# A nanobody against a Spirulina DNA-binding protein

The target, a DNA-binding protein from Spirulina: MWGLTGCGAIADRFTTGGQISHIEAQQAGQSIRLEGQVTQQAAFLEGGAYEVEDSSGRIWVLTTGELPAVGDRLTIQGEIVYEDIGIEGMGEVYIRELERQSR

The starting nanobody, numbered sequentially rather than by an antibody scheme: EVQLVESGGGLVQPGGSLRLSCAASGRTDLLSYMGWFRQAPGQEREFVALIKTSSGRTDYSDSAKGRFTISRDNAKNTVYLQMNSLKPEDTGVYFCAAISVIEGMKTYWGQGTQVTVSS

The predicted pose of the binder on its target:
């Protein structure tokens, strides 16, 4: 029940700092708040992905909604996801978007 | 869509060297890893080397460690495999691979380039 009722206040207390370089695979499933600028984007059949950059690094964000424009500055609330590529020790961390705000 | 075109294969004597190239085109911005797999006649395709596109981190199979080096030219979306101290057991078709995690672990393959190590 705790994780399922993790309203914004609870999630904020367990969210790591907003620096992209600090996001790690063991945090998969946790909520995070990021701020950054869109550097590139890719449309899929529904939604797509966009890459966001802060002073520490870059990360991909998957969305089911409308893609932001390259250059947009955003605050993003999302879930950390880790996917293994089928070779031990090799995988990719990305963000599943829950919501975002333009800055 | 990503297209991969390999080059640099050939016939070489044991102890020799070859450098393979793989040029990627299309939506290469979505790729998480690029690298090389190989397939000898009658064998399954096996991992050789991978490079992570965001960080440059490299990983090698046990048979490749110490002899092969993977590198990437980000500006040209090209990966290379420098193969030194080649042995007859390195013979096979070398396939370039590119992996996109955010596209649901989609793997793109080139058509392969033949490497033959024999006297």
């Amino acid at each position: 029940m705790w994780g399922l009722t993790g309203c914004g206040a609870i999630a904020d207390r367990f969210t790591t700092g907003g620096q992209i370089s600090h996001i790690e695979a063991q945090q998969a499933g946790q909520s995070i708040r990021l701020e950054g600028q869109v550097t590139q984007q890719a449309a899929f059949l529904e939604g797509g992905a966009y890459e966001v950059e802060d002073s520490s690094g870059r990360i991909w964000v998957l969305t089911t909604g409308e893609l932001p424009a390259v250059g947009d500055r955003l605050t993003i609330q999302g879930e950390i996801v880790y996917e293994d590529i089928g070779i031990e020790g090799m995988g990719e961390v990305y963000i599943r978007e829950l919501e975002r705000q333009s800055r | 869509e990503v297209q991969l075109v390999e080059s640099g294969g050939g016939l070489v004597q044991p102890g020799g060297s070859l450098r393979l190239s793989c040029a990627a085109s299309g939506r290469t911005d979505l790729l998480s890893y690029m690298g090389w797999f190989r397939q000898a006649p009658g064998q399954e395709r096996e991992f050789v080397a991978l490079i992570k596109t965001s960080s440059g981190r490299t990983d090698y199979s046990d048979s490749a460690k110490g002899r092969f080096t993977i590198s990437r030219d980000n500006a040209k979306n090209t990966v290379y495999l420098q193969m030194n101290s080649l042995k007859p057991e390195d013979t096979g078709v070398y396939f370039c691979a590119a992996i996109s995690v955010i596209e649901g672990m989609k793997t793109y393959w080139g058509q392969g380039t033949q490497v033959t190590v024999s006297s």

All structures and changes in binding described here were computed, not measured.

## Around the target's M90, G91 and E92

The first candidate, K52Y, was checked in silico and looked like a downgrade from the starting design, which served as the initial reference. The binder's K52, in CDR2, had formed a salt bridge with the target's E92. Tyrosine has no positive charge to offer a glutamate, so losing that pairing was a likely cause. The model could not place Y52 with confidence, which left its own contacts unknown. K52 stayed.

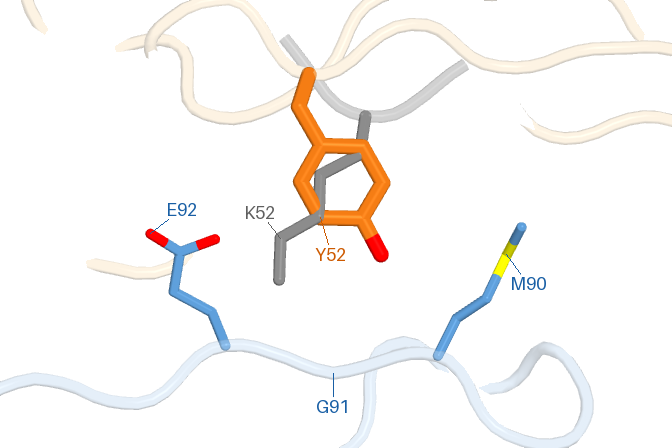
K52Y near the target's M90, G91 and E92, with the old side chain in gray, the new one in orange and target residues in blue. In every panel, a dashed line is a polar contact in that particular model; the description keeps to bonds found in a majority of the models.

The short version for Y33F was that binding likely improved. In CDR1, Y33 had rested against the target's I85 and G91 and made a hydrogen bond to the G91 backbone. F33 gave up that bond, kept the packing and also reached M90. A hydroxyl must shed water to enter an interface, and this one may not have repaid the cost among nonpolar neighbors. The candidate became the reference.

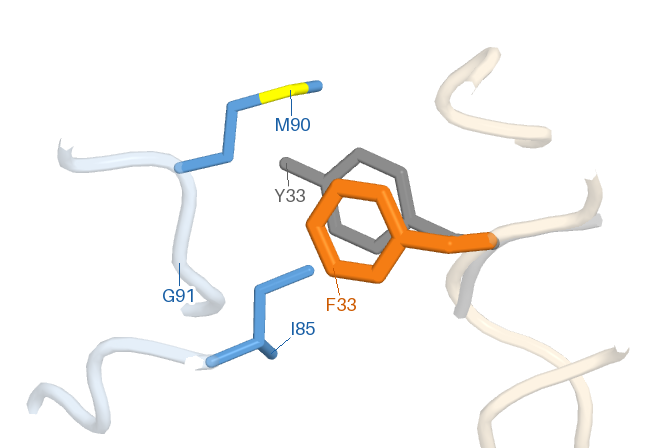
Y33F with the target's I85, M90 and G91.

Per the model, L50N probably left recognition of the target intact. Both leucine and asparagine at this CDR2 position lay against the target's M90. The two are similar in size though different in polarity, so filling the space may have mattered more here than being hydrophobic. With no clear gain, the reference kept L50.

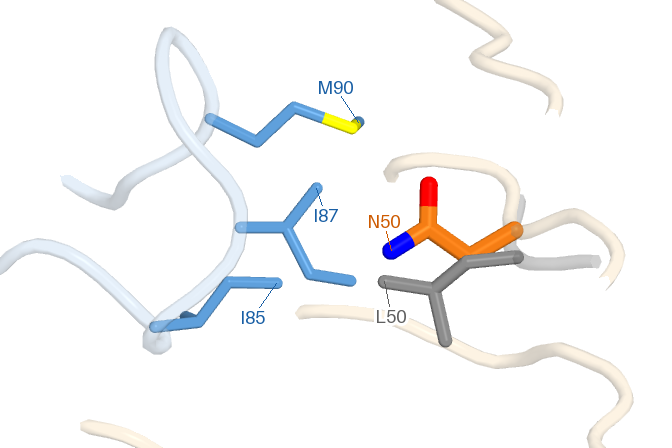
L50N with the target's I85, I87 and M90.

## Along CDR1

With S32I, the binder was expected to bind far less tightly. In the reference, S32 only grazed the target's E92, and no reliable placement emerged for I32. A bulky, branched, nonpolar side chain might crowd the loop or sit poorly beside a carboxylate, but there were no dependable contacts to confirm either idea. The serine was retained.

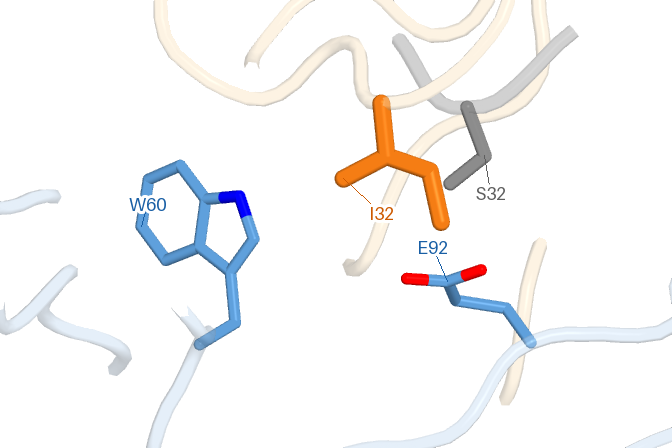
S32I near the target's W60 and E92.

After L30A, modelled binding moved sharply downward from the reference. The binder's L30 had packed against A42 and W60 of the target, whereas alanine hardly reached either. A hydrogen bond from the binder's R27 to the target's Q41 backbone also disappeared. Leucine can cover part of a tryptophan's broad face, and trimming it to a methyl group probably removed valuable hydrophobic burial. L30 stayed.

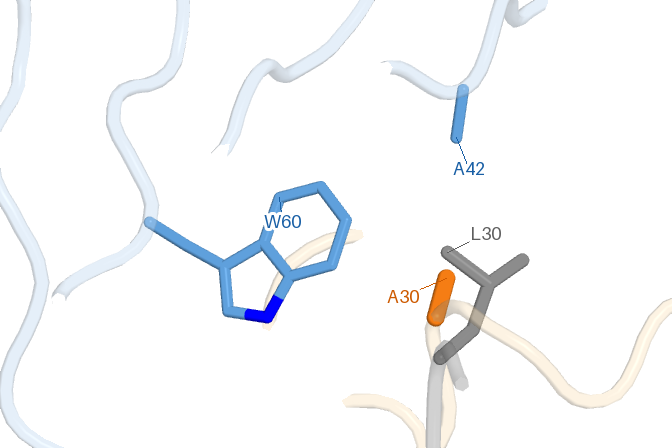
L30A with the target's A42 and W60.

Checked in silico, D29F looked like an upgrade. The binder's D29 had touched only Q40 on the target, while F29 extended across Q40, A42 and W60. Replacing a short, charged side chain with a large nonpolar one plausibly enlarged the hydrophobic patch beside L30. The R27 bond to the Q41 backbone was lost here too, so that bond was evidently dispensable. This candidate took over as the reference, carrying D29F/Y33F.

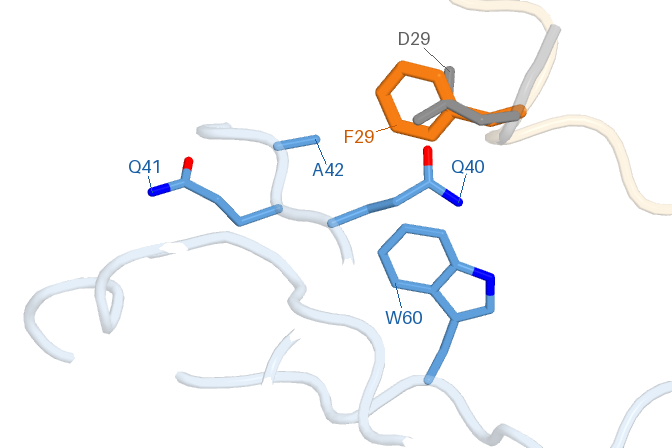
D29F with the target's Q40, Q41, A42 and W60.

For the reversion F33Y, the short version was likely worse binding. The binder's Y33 regained its hydrogen bond to the target's G91 backbone and, like F33, packed on I85, M90 and G91. That made the comparison informative: both rings touched the same residues, yet phenylalanine was still preferred. Reaching M90 therefore seemed a weaker explanation for the earlier gain than shedding the hydroxyl. F33 was kept.

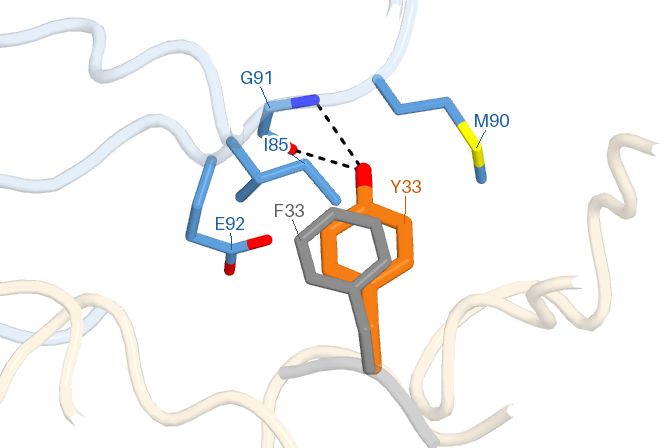
F33Y with the target's I85, M90, G91 and E92.

According to the model, F29M probably preserved recognition of the target. M29 held on to the target's Q40 and W60 but no longer met A42, while the binder's neighboring L30 picked up a contact with F44. Taken with D29F, this suggested that position 29 benefited from a nonpolar side chain long enough to reach W60, aromatic or not. The reference kept F29.

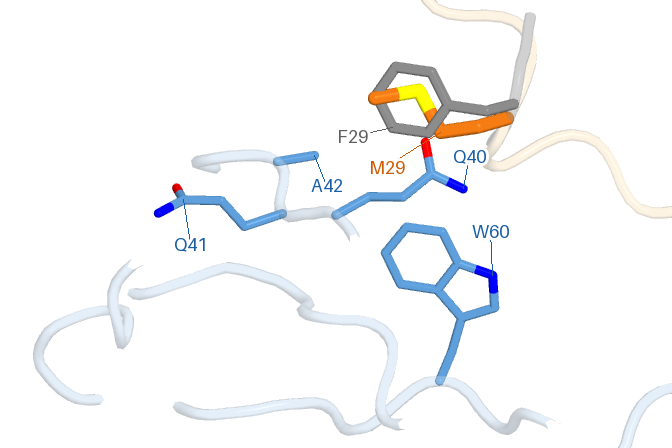
F29M with the target's Q40, Q41, A42 and W60.

With L30N, binding was expected to be much weaker. N30 still touched the target's W60 but lost A42. Elsewhere, the binder's F29 gained a contact with Q41 and its I102 gained one with F44, while its R57 lost a hydrogen bond to the G89 backbone. Since alanine was nonpolar but small, and asparagine closer in size but polar, position 30 appeared to need both bulk and hydrophobicity. The same leucine-to-asparagine exchange had been tolerated at position 50, a reminder that a substitution's effect depends on its surroundings. L30 remained.

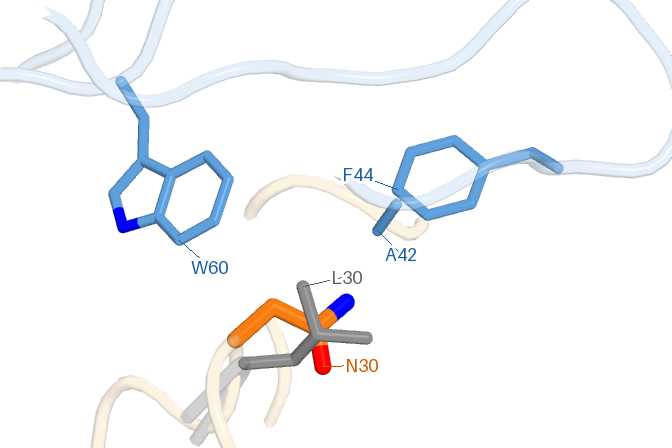
L30N with the target's A42, F44 and W60.

## CDR3 and CDR2

Per the model, E103K sent binding steeply downward relative to the reference. At this CDR3 position, glutamate and lysine both lay against the target's F44, and the only contact lost was between the binder's I102 and the target's L62. Those contacts did little to explain so large a drop. Reversing the charge may have disturbed the local electrostatics or the shape of the loop. The substitution was discarded.

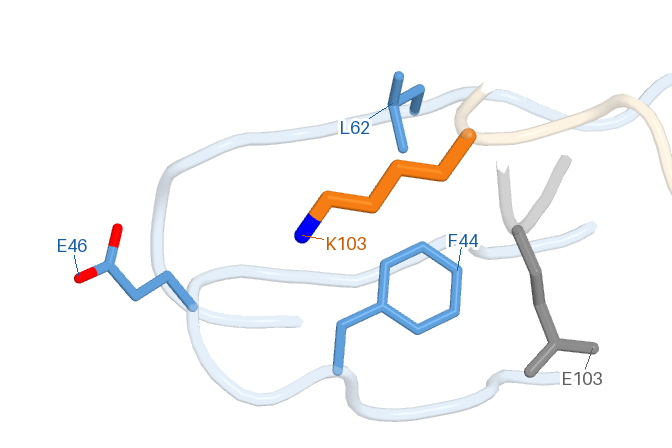
E103K with the target's F44, E46 and L62.

D59G, checked in silico, looked like an improvement. In CDR2, D59 had pressed against the target's M90, whereas G59 only brushed E88 and M90. The binder's framework residue F47 gained a contact with E88, and R57 lost its hydrogen bond to the G89 backbone. One reading was that removing a carboxylate from beside a methionine and an acidic residue let the target's loop settle more comfortably against the nanobody. The candidate became the reference, now carrying D29F/Y33F/D59G.

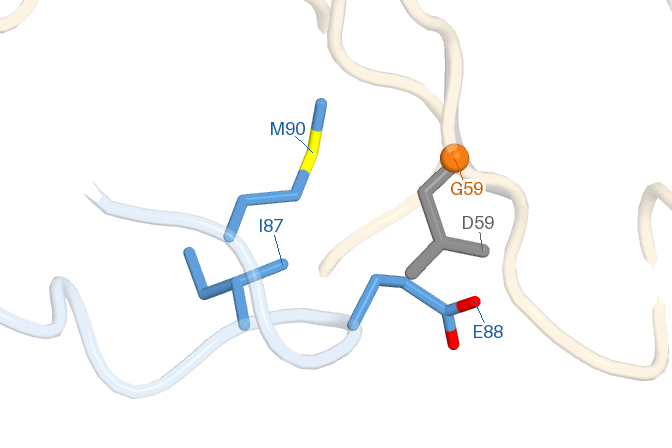
D59G with the target's I87, E88 and M90.

The short version for K52Y, tried on this newer reference, was likely much worse binding. The binder's K52 had made both the salt bridge to the target's E92 and a hydrogen bond to the G91 backbone, but Y52 merely leaned on E92.

The interface shifted as well. The binder's L31 met W60, its F33 met E92, and its R57 bonded to the G91 backbone. Meanwhile its F29 came away from Q40 and W60, and its R27 lost a bond to the A43 backbone. Tyrosine had now fared worse in both backgrounds, supporting the inference that the lysine's charge pairing helped hold the binder in position. K52 was kept.

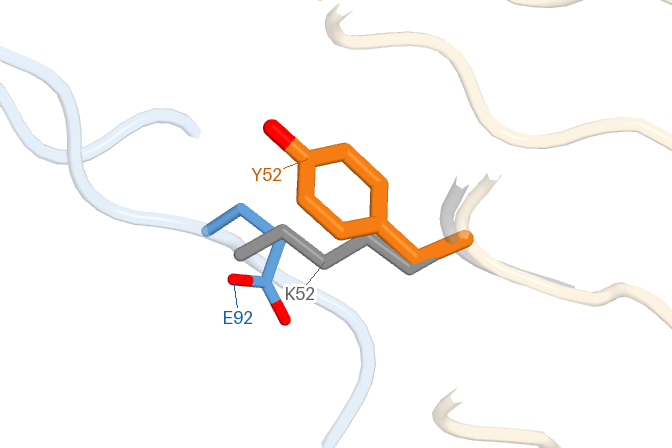
K52Y with the target's E92, shown with the old binder laid onto the new pose.

Per the model, I102S probably impaired recognition of the target severely. From CDR3, I102 had packed against the target's A49, W60 and Y94, and serine retained only W60. A branched hydrocarbon suits a surface made of aromatic rings and a methyl group, while a small hydroxyl-bearing side chain would leave much of it uncovered. As at position 30, nonpolar bulk beside W60 seemed important. I102 stayed.

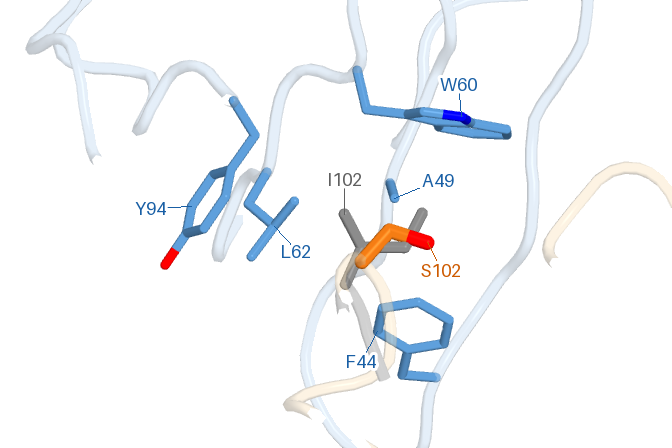
I102S with the target's F44, A49, W60, L62 and Y94.

## The contacts at the target's E88, M90 and F44

With R57Y, the binder was expected to bind about as tightly as before. In this reference, R57 of CDR2 made a hydrogen bond to the target's E88 backbone and lay along M90. Tyrosine kept the M90 contact without the bond. Arginine's backbone partner had already varied between models, which fitted a mobile side chain whose hydrogen bond contributed little. The reference was unchanged.

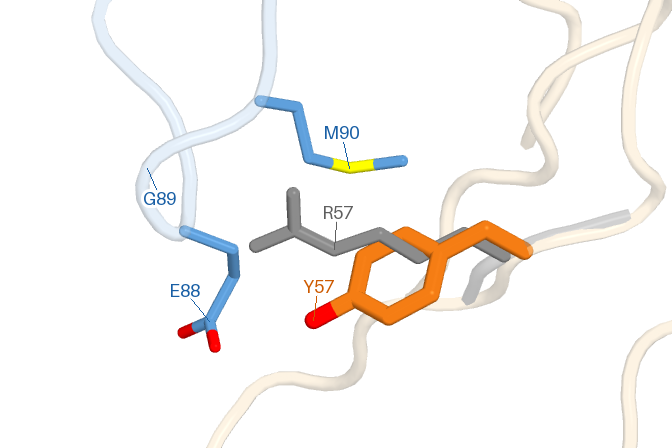
R57Y with the target's E88, G89 and M90.

After E103F, predicted binding moved downward. F103 kept the glutamate's contact with the target's F44 and added A49 and W60, and the binder's S32 gained a hydrogen bond to E92. However, the binder's L30 lost both A42 and W60, and its V101 lost Y94. The new ring may have won its place on W60 at the expense of a leucine already shown to matter. Crowding of that kind was not seen with lysine, so the two results together left open a preference for glutamate itself. E103 was retained.

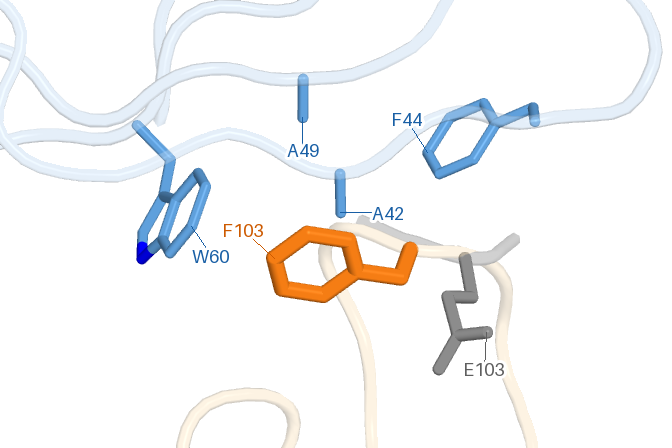
E103F with the target's A42, F44, A49 and W60.

Checked in silico, R57D looked like a wash. The binder's D57 lost the hydrogen bond to the target's E88 backbone and scarcely touched M90. With positive, aromatic and negative side chains all faring alike, neither contact seemed to contribute much from this position. R57 stayed in the reference.

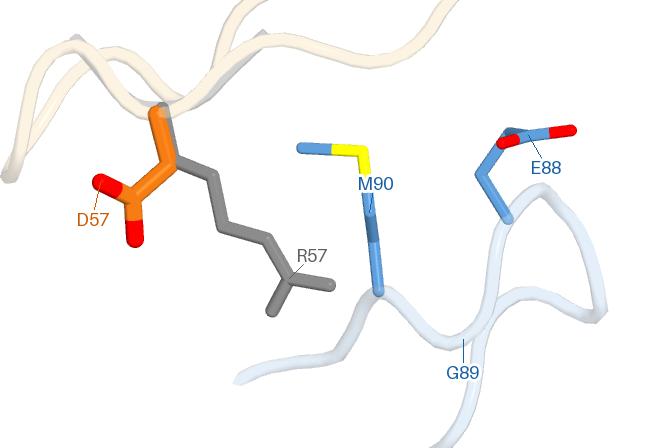
R57D with the target's E88, G89 and M90.

## The interface as a whole

The best design carried D29F/Y33F/D59G. It was predicted to bind far better than the starting nanobody, and its interface was modelled with confidence.

Its sequence: EVQLVESGGGLVQPGGSLRLSCAASGRTFLLSFMGWFRQAPGQEREFVALIKTSSGRTGYSDSAKGRFTISRDNAKNTVYLQMNSLKPEDTGVYFCAAISVIEGMKTYWGQGTQVTVSS

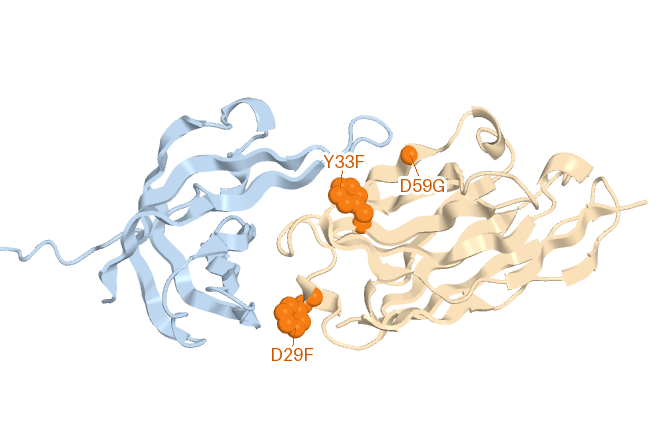
The final complex, with the target in pale blue, the binder in pale orange and the side chains that differ from the start as orange spheres.

The predictions favored a binder that covered the target's W60 and its neighbors with sizeable nonpolar side chains: leucine at position 30, isoleucine at 102, and phenylalanine or methionine at 29. Along the target's stretch from I85 to E92, they favored phenylalanine over tyrosine at binder position 33, glycine over aspartate at 59, and lysine at 52 to pair with E92. Serine at 32 and glutamate at 103 were best left alone, although the reasons were less clear.

Binder position 57 was permissive, and 50 accepted asparagine. The binder's F37 and F47 packed against the target's I87, I99 and M105 against I85, and V101 against E83, E92 and Y94, but none was substituted, so their needs remained untested.

The changes the predictions argued against were small or polar residues at 30, serine at 102, a bulky branched residue at 32, trading the charge at 52 for a ring, and lysine or phenylalanine at 103. An added hydrogen bond or extra contact was no benefit in itself, particularly when it came at the cost of the existing packing on the target's W60.